# Shaping a nanobody against a bacterial acyl carrier protein

The surface that this nanobody covers on its target, a bacterial acyl carrier protein, is made of several helical stretches and the loops between them. Aspartates and glutamates are plentiful there, mixed with hydrophobic and neutral polar side chains and a few lysines.

Target sequence: MTRDDIMEKVVEVLEDALGADPEDIVPAASLTADLDAESIDFLDIVFKLEQTFGFKVGQGELFPENMTDNEEWVQGDDITEAGMAMLQEKLPHVDLTPVIESKKVSKLAGIVTVDSIVNFVERKLDAAG

The binder is a 122-residue nanobody (VHH), with three variable loops, CDR1 to CDR3, on a supporting framework.

Starting sequence: QVQLQESGGGSVQAGGSLKLSCAASGRTSSITAMGWFRQAPGQDREFVATITRSGRPNYADSVKGRFTISRDNAKNTGYLQMNSLKPEDTAVYYCAAITNYGGRGLIFNIYWGQGTQVTVSS

This is the structural model for those sequences.
């Protein structure tokens, strides 16, 4: 499956899950800032991706879950060295540059883009062989 | 910190009805959404229904028109009214709650209940 094939299917998933106009579902679009995704929509997106591509998504694999309850990783709006290492390890599909530079939790809000989802799917399919 | 407890599961014949409840306790004011998921033996957990704080529901195609999700924010409780039940609806049903950190949509915590069994016999 090519990257273009993956992109086409991801657009369909996001259109269905978010009610977004396909013209707005472009690689650089932030799911939350540009496509109005709410937190619960990410769970729906995960299940739709699993159905569409036939793989399983582990908890926290696509986006960080339950990180702010862990004071080892987050203290106030500041991400600790351990939290940054965790993010870089868990989110290879996401361009973390704004978070790495700022070290602020608030910079995570818009970090997942359409391109991030396509990257994730590519990595999952490559791992499955 | 949110704890969830499901109730209302049981056995019913096809065509019957059940109403599930999910009581939330702890830091419940931060809950932005609640949902129901289910897992049948030998299958993966699947989406059933979600509801936002404002009351906007969303349903899986397989349950549309038969199931109704609701929530009572004053009681911190979510509900799933299941009508016209089919043997295919047999599963363990799990409640989920979403809390957002500082109102940031992508930054959230997910809490799960322990599950309640629903069995629909033909």
């Amino acid at each position: 499956m090519t990257r273009d094939d993956i992109m086409e299917k991801v657009v369909e998933v996001l259109e269905d899950a978010l009610g977004a106009d396909p013209e707005d579902i472009v690689p650089a679009a932030s799911l939350t800032a540009d496509l109005d995704a709410e937190s619960i929509d990410f769970l729906d997106i995960v299940f739709k991706l699993e159905q569409t591509f036939g793989f399983k998504v582990g908890q926290g694999e696509l986006f960080p879950e339950n990180m702010t309850d862990n004071e080892e990783w987050v203290q106030g709006d500041d991400i600790t060295e351990a939290g940054m290492a965790m993010l870089q390890e868990k989110l290879p599909h996401v361009d973390l540059t704004p978070v790495i530079e700022s070290k602020k939790v608030s910079k995570l809000a818009g970090i997942v883009t359409v391109d991030s989802i396509v990257n994730f799917v590519e990595r999952k399919l490559d791992a499955a062989g | 910190q949110v704890q969830l407890q499901e109730s209302g599961g049981g056995s019913v014949q096809a065509g019957g009805s059940l109403k599930l409840s999910c009581a939330a306790s702890g830091r419940t004011s931060s809950i932005t959404a609640m949902g129901w998921f289910r897992q049948a033996p030998g299958q993966d957990r699947e989406f059933v229904a979600t509801i936002t704080r404002s009351g906007r529901p969303n349903y899986a195609d397989s349950v549309k028109g038969r199931f109704t999700i609701s929530r009572d924010n004053a009681k911190n409780t979510g509900y799933l009214q299941m009508n016209s039940l089919k043997p295919e609806d047999t599963a363990v049903y799990y409640c989920a709650a979403i809390t957002n950190y500082g109102g940031r949509g992508l930054i959230f915590n997910i809490y799960w209940g322990q599950g309640t069994q629903v069995t629909v016999s033909s």

Residues are numbered sequentially along each chain, not by an antibody scheme. Each candidate is made from, and compared with, the best design so far, called the working design. All structures and binding effects described here are computed, and none is measured.

## 1. G102R

The first candidate puts arginine in place of Gly102 in the binder's CDR3. The starting design cannot be placed reliably on the target, so the glycine has no assignable contacts. What G102R is predicted to produce is essentially unaltered binding.

The candidate's placement is uncertain too. A positive charge might seem a natural match for an acidic target, but here it brings no evident benefit. The starting sequence remains the working design.

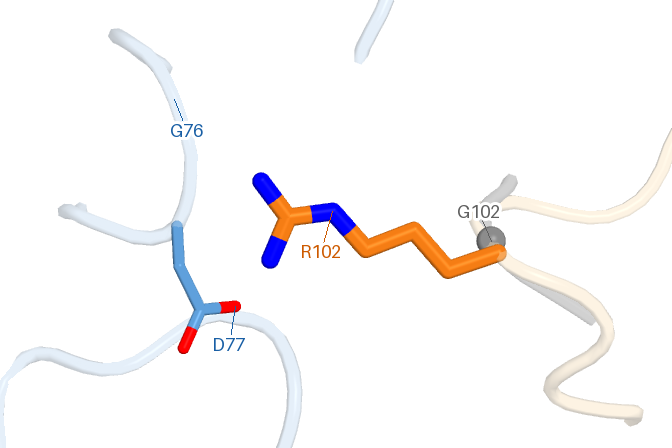
G102R is shown with target Gly76 and Asp77, with the old side chain in gray, the new one in orange and target residues in blue. Only one of the repeated predictions is pictured each time, with dashes for its possible hydrogen bonds; the text follows the consensus of the predictions, so the two can differ.

## 2. L106G

This mutation removes the side chain of Leu106 in CDR3, whose contacts are likewise unknown. After L106G, the binder is expected to bind tighter.

A credible complex now emerges, with Gly106 just brushing target Thr32, Phe42, Pro64 and Leu108. Such light contact suggests an indirect benefit: losing the leucine may relieve crowding, or glycine's flexible backbone may let the loop take a shape that fits. L106G is carried forward.

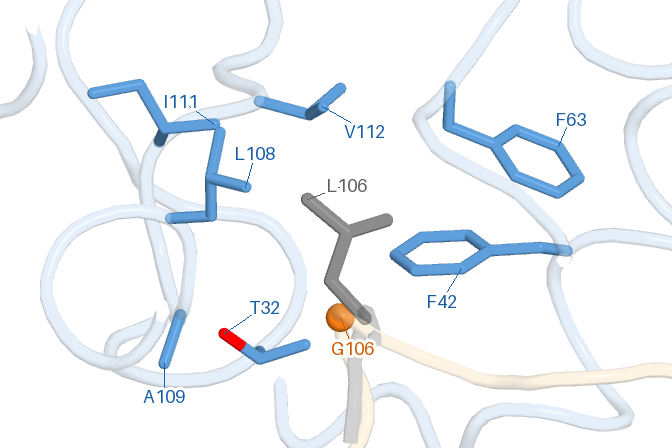
L106G is shown among target residues including Thr32, Phe42, Phe63 and Leu108.

## 3. G105P

Next door in CDR3, Gly105 grazes target Thr32, Ser39 and Phe42, and this candidate makes it proline. Given G105P, the model would expect improved binding.

Pro105 rests against target Glu38, and the backbone of binder Gly106 gains a hydrogen bond to target Ser39. Proline's ring restricts the backbone, so it may hold the loop in a useful shape while adding some contact surface. The mutation joins the working design.

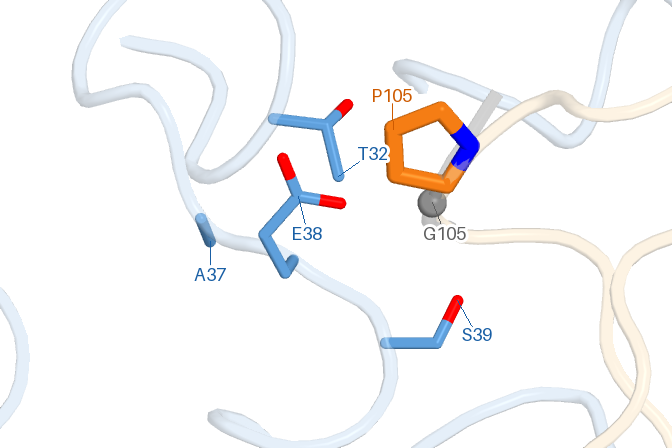
G105P is shown with target Thr32, Ala37, Glu38 and Ser39.

## 4. I110S

Ile110, late in CDR3, meets the target through a hydrogen bond from its backbone to target Asn66. Here it becomes serine. What I110S produces, in the prediction, is tighter binding.

Ser110 keeps the backbone bond, sits against target Leu43 and hydrogen-bonds to target Gln59 and Glu65. In the binder's framework, Phe37 and Arg45 now lean on target Phe47, although binder Asp44 comes near the similarly charged target Glu50. A small hydroxyl-bearing side chain probably suits these polar neighbours and may let the framework settle closer. I110S is kept.

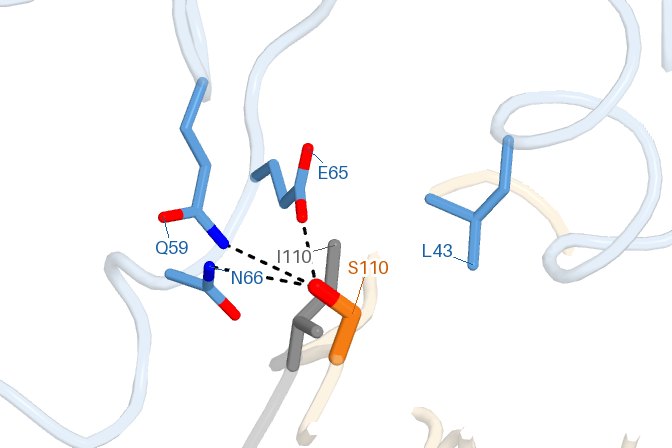
I110S is shown with target Leu43, Gln59, Glu65 and Asn66.

## 5. F108I

Isoleucine now replaces Phe108 of CDR3, which nestles against target Ser39, Phe42, Phe63 and Glu65 and shares a backbone-to-backbone hydrogen bond with target Asn66. After F108I, the binder is predicted to bind far more loosely.

Ile108 retains the backbone bond and touches target Ser39 and Phe63, but no longer Phe42 or Glu65. Binder Phe37 also leaves target Leu43, and binder Gly106 loses its bond to target Ser39. A shorter, branched side chain apparently cannot fill the space that the flat ring occupies, hydrophobic though it is. Phe108 stays.

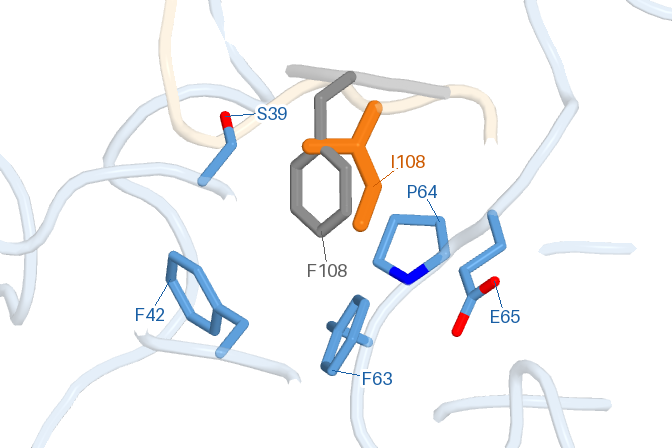
F108I is shown with target Ser39, Phe42, Phe63, Pro64 and Glu65.

## 6. N100Y

Asn100 in CDR3 hydrogen-bonds to target Ser39, and this candidate exchanges it for tyrosine. Given N100Y, the model would expect binding that is greatly diminished.

Tyr100 presses against target Ser39 and bonds to its backbone. Some contacts appear elsewhere, but CDR3 loses others: binder Ile98 with target Ser39, binder Tyr101's hydrogen bond to target Asp77, and binder Pro105 with target Thr32. The large ring probably displaces a loop that fits well around the compact asparagine. The mutation is dropped.

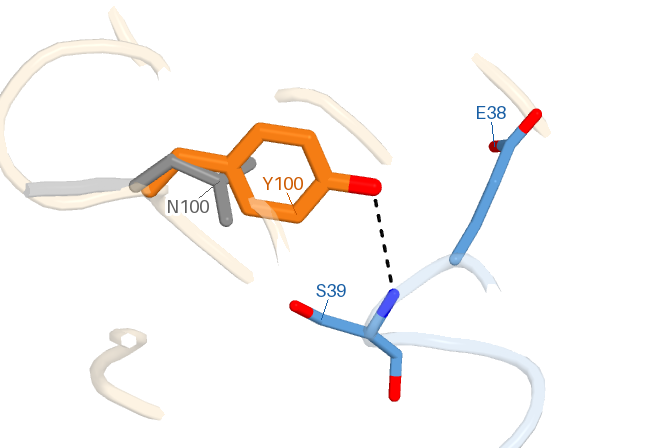
N100Y is shown with target Glu38 and Ser39.

## 7. N58R

In CDR2, Asn58 has no lasting contact with the target and is changed to arginine. What N58R produces, where the target is concerned, is tighter predicted binding.

Arg58 forms a salt bridge with target Asp41 and a hydrogen bond to the backbone of target Ala17. Its length and positive charge likely let it engage partners that a short neutral side chain cannot. Unlike the arginine tried at binder position 102, this one has an identifiable acidic partner. N58R enters the working design.

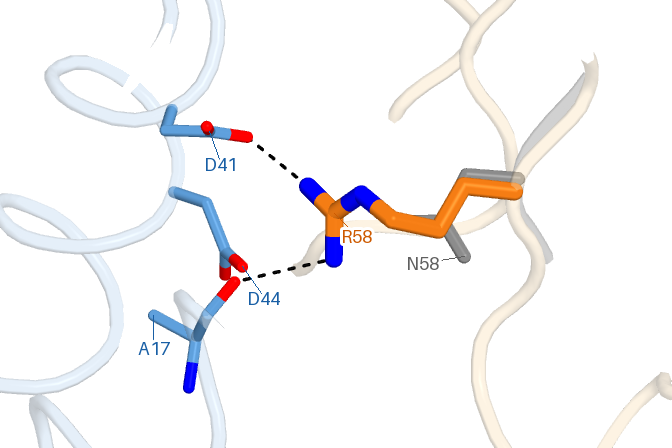
N58R is shown with target Ala17, Asp41 and Asp44.

## 8. S110Y

In the working design, Ser110 touches target Leu43, hydrogen-bonds to target Glu65 and bonds through its backbone to target Asn66. This candidate makes it tyrosine. After S110Y, the binder is expected to hold the target much more loosely.

Tyr110 keeps those interactions and adds packing against target Asn66, while binder Tyr101 trades packing against target Asp77 for a bond to the backbone of target Gly76. These contacts do not explain so large a drop. Since serine outperforms both isoleucine and tyrosine, a reasonable inference is that the position tolerates little bulk. Ser110 is retained.

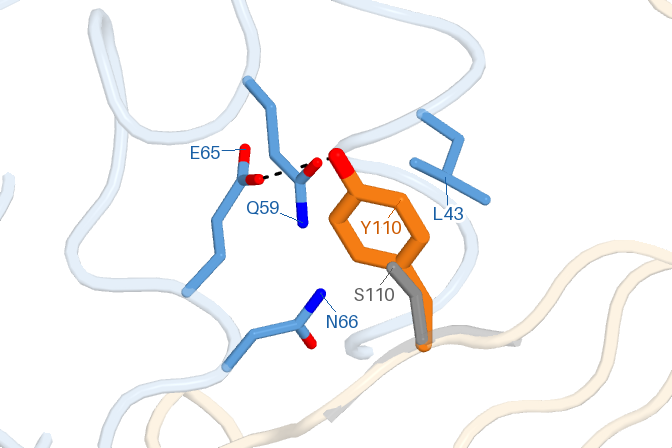
S110Y is shown with target Leu43, Gln59, Glu65 and Asn66.

## 9. R104Y and F108L

Two CDR3 mutations arrive together. Arg104, which only skims target Ser39, Ser106 and Ala109, becomes tyrosine. Phe108, seated against target Ser39, Phe42, Phe63 and Glu65, becomes leucine. What the pair is predicted to produce is weaker binding.

Tyr104 lies against target Ser106, and Leu108 keeps the ring's partners except target Phe42. Binder Arg58 gains a salt bridge to target Asp44, but binder Tyr101 loses hold of target Asp77. The missing Phe42 contact echoes F108I and makes leucine a plausible cause, though the two mutations cannot be separated here. Neither is kept.

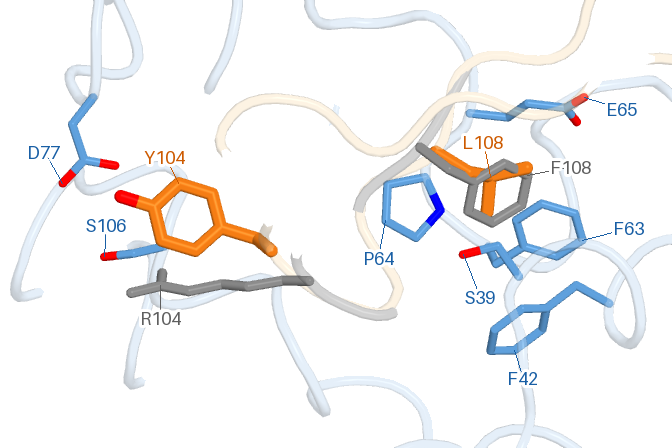
R104Y and F108L are shown with target residues including Ser39, Phe42, Phe63 and Ser106.

## 10. T32N and I107V

The binder's Thr32, in CDR1, has no stable target contact and becomes asparagine. Ile107, in CDR3, lies against target Val105, Ser106, Leu108 and Ala109 and is shortened to valine. After T32N and I107V, the modelled binder likely binds tighter.

Asn32 makes only glancing contact with target Glu38, and Val107 keeps target Leu108 and Ala109. Binder Pro105 picks up packing against target Glu38 again, while binder Phe37 loses contact with target Asp44. The smaller valine may let CDR3 seat differently, but the contacts offer no clear explanation, and neither mutation can be credited alone. Both are carried forward.

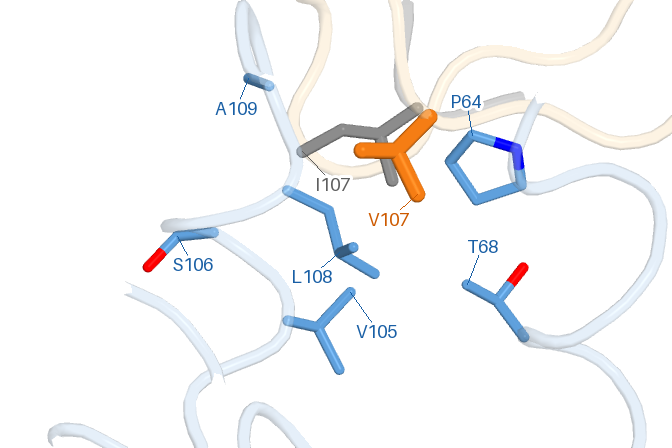
I107V is shown with target residues including Val105, Ser106, Leu108 and Ala109.

## 11. Y101M

Tyr101 in CDR3 rests against target Thr68, Asp77 and Val105, and hydrogen-bonds to target Asp77 and the backbone of target Gly76. Methionine takes its place. Given Y101M, the model would expect diminished binding.

Met101 still touches target Thr68 and Val105, but the links to Gly76 and Asp77 are gone. Methionine supplies hydrophobic surface without a hydroxyl, which suggests that tyrosine's polar tip contributes here. The working design keeps Tyr101.

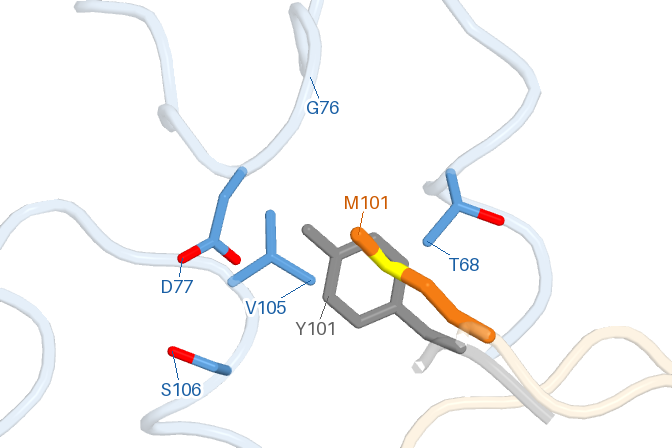
Y101M is shown with target Thr68, Gly76, Asp77, Val105 and Ser106.

## 12. T50D

Thr50 in CDR2 sits against target Ile40, and this candidate substitutes aspartate. What T50D produces in the computed complex is about the same binding.

Asp50 still touches target Ile40, but brings a negative charge near target Asp41. Binder Ala33 loses target Ile40 and binder Arg58 loses its bond to target Ala17, while binder Phe37 gains contact with target Ile40 and Asp44. The gains and losses may roughly cancel. With no advantage to the change, Thr50 stays.

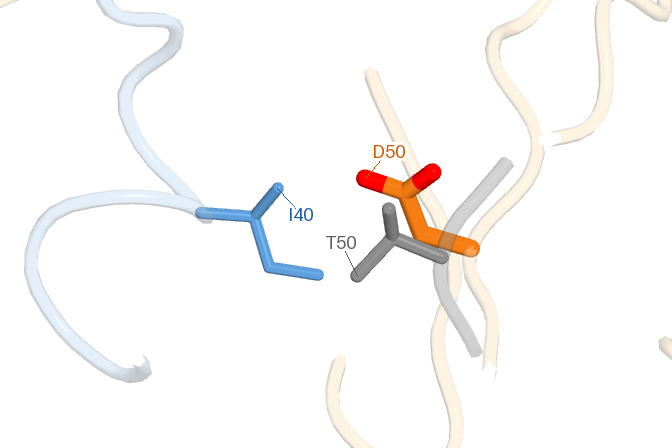
T50D is shown with target Ile40.

## 13. Y111H

At the end of CDR3, Tyr111 hydrogen-bonds to target Asp69 and is replaced by histidine. After Y111H, the binder is predicted to bind more loosely.

His111 makes no persistent contact with the target. Histidine can form hydrogen bonds too, but it is shorter and probably cannot span the distance that tyrosine's hydroxyl reaches. The mutation is set aside.

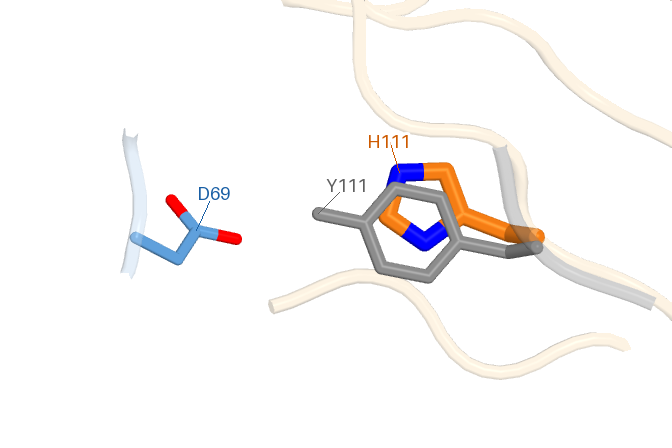
Y111H is shown with target Asp69.

## 14. A33I and R58S

Ala33 in CDR1, which touches target Ile40, becomes isoleucine. Arg58 in CDR2, with its salt bridge to target Asp41 and bond to the backbone of target Ala17, becomes serine. Given both mutations, the model would expect binding that is diminished.

Ile33 still contacts target Ile40, while Ser58 finds no regular partner. New framework contacts with target Ile40, Glu50 and Gln51 apparently do not compensate. Losing arginine is the likely cause, since N58R helps on its own, but the effect of A33I is not isolated. The working design is unchanged.

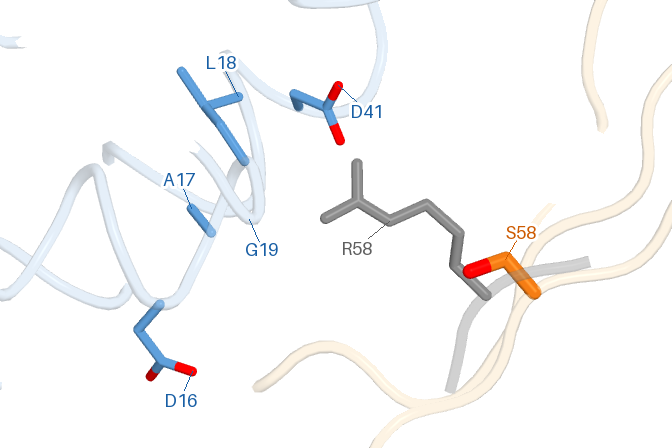
R58S is shown with target residues including Asp16, Ala17 and Asp41.

## 15. F108H

This candidate tries histidine at binder Phe108, whose ring contacts target Ser39, Phe42, Phe63 and Glu65. What F108H is predicted to produce is much weaker binding.

His108 keeps the backbone bond to target Asn66 and most of the packing, and adds hydrogen bonds to target Ser39 and Glu65. However, it loses target Phe63, and binder Ser110 loses target Leu43. Every replacement tried at position 108 gives up one of the two target phenylalanines, so spanning both with a nonpolar ring seems to matter more than extra hydrogen bonds. Phe108 is retained.

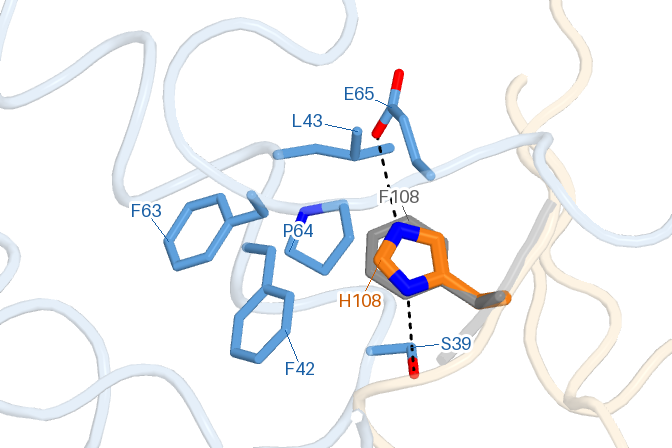
F108H is shown with target residues including Ser39, Phe42, Phe63 and Glu65.

## The final design

The best design is candidate 10, which carries T32N, N58R, G105P, L106G, I107V and I110S. It is predicted to bind far better than the starting nanobody, and its interface is modelled with confidence.

Final sequence: QVQLQESGGGSVQAGGSLKLSCAASGRTSSINAMGWFRQAPGQDREFVATITRSGRPRYADSVKGRFTISRDNAKNTGYLQMNSLKPEDTAVYYCAAITNYGGRPGVFNSYWGQGTQVTVSS

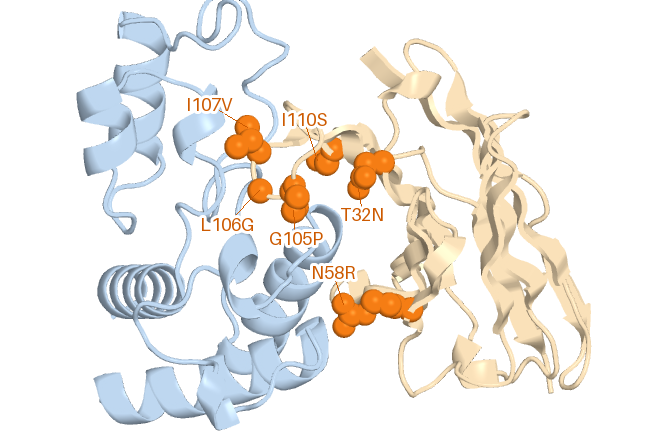
The final complex is shown with the target in pale blue, the binder in pale orange and the side chains that differ from the start as orange spheres.

## What this target wants from a binder

The predictions favor an interface built mainly on CDR3. At binder position 108 they favor phenylalanine, spanning target Phe42 and Phe63 while its backbone pairs with target Asn66. Nearby they prefer compact polar residues: binder Asn100 for target Ser39, and binder Ser110 for target Glu65 and Asn66. Proline at binder position 105 and glycine at 106 are favored too, probably for the shape they give the loop.

Acidic target residues appear best served by long side chains that can donate hydrogen bonds. Binder Arg58 reaches target Asp41, binder Tyr101 reaches target Asp77, and binder Tyr111 reaches target Asp69. Hydrophobic packing completes the modelled interface, though it is less directly tested. Binder Ala33, Thr50 and Ile98 surround target Ile40, binder Val107 meets target Leu108 and Ala109, and binder Phe37 and Trp112 cover target Leu43 and Phe47.

The predictions argue against bulk at binder positions 100 and 110, aliphatic or polar substitutes at 108, and side chains that cannot reach and bond to the acidic partners of 58, 101 and 111. They favor a side chain that fits its site and preserves its neighbours' interactions over one that merely adds contacts.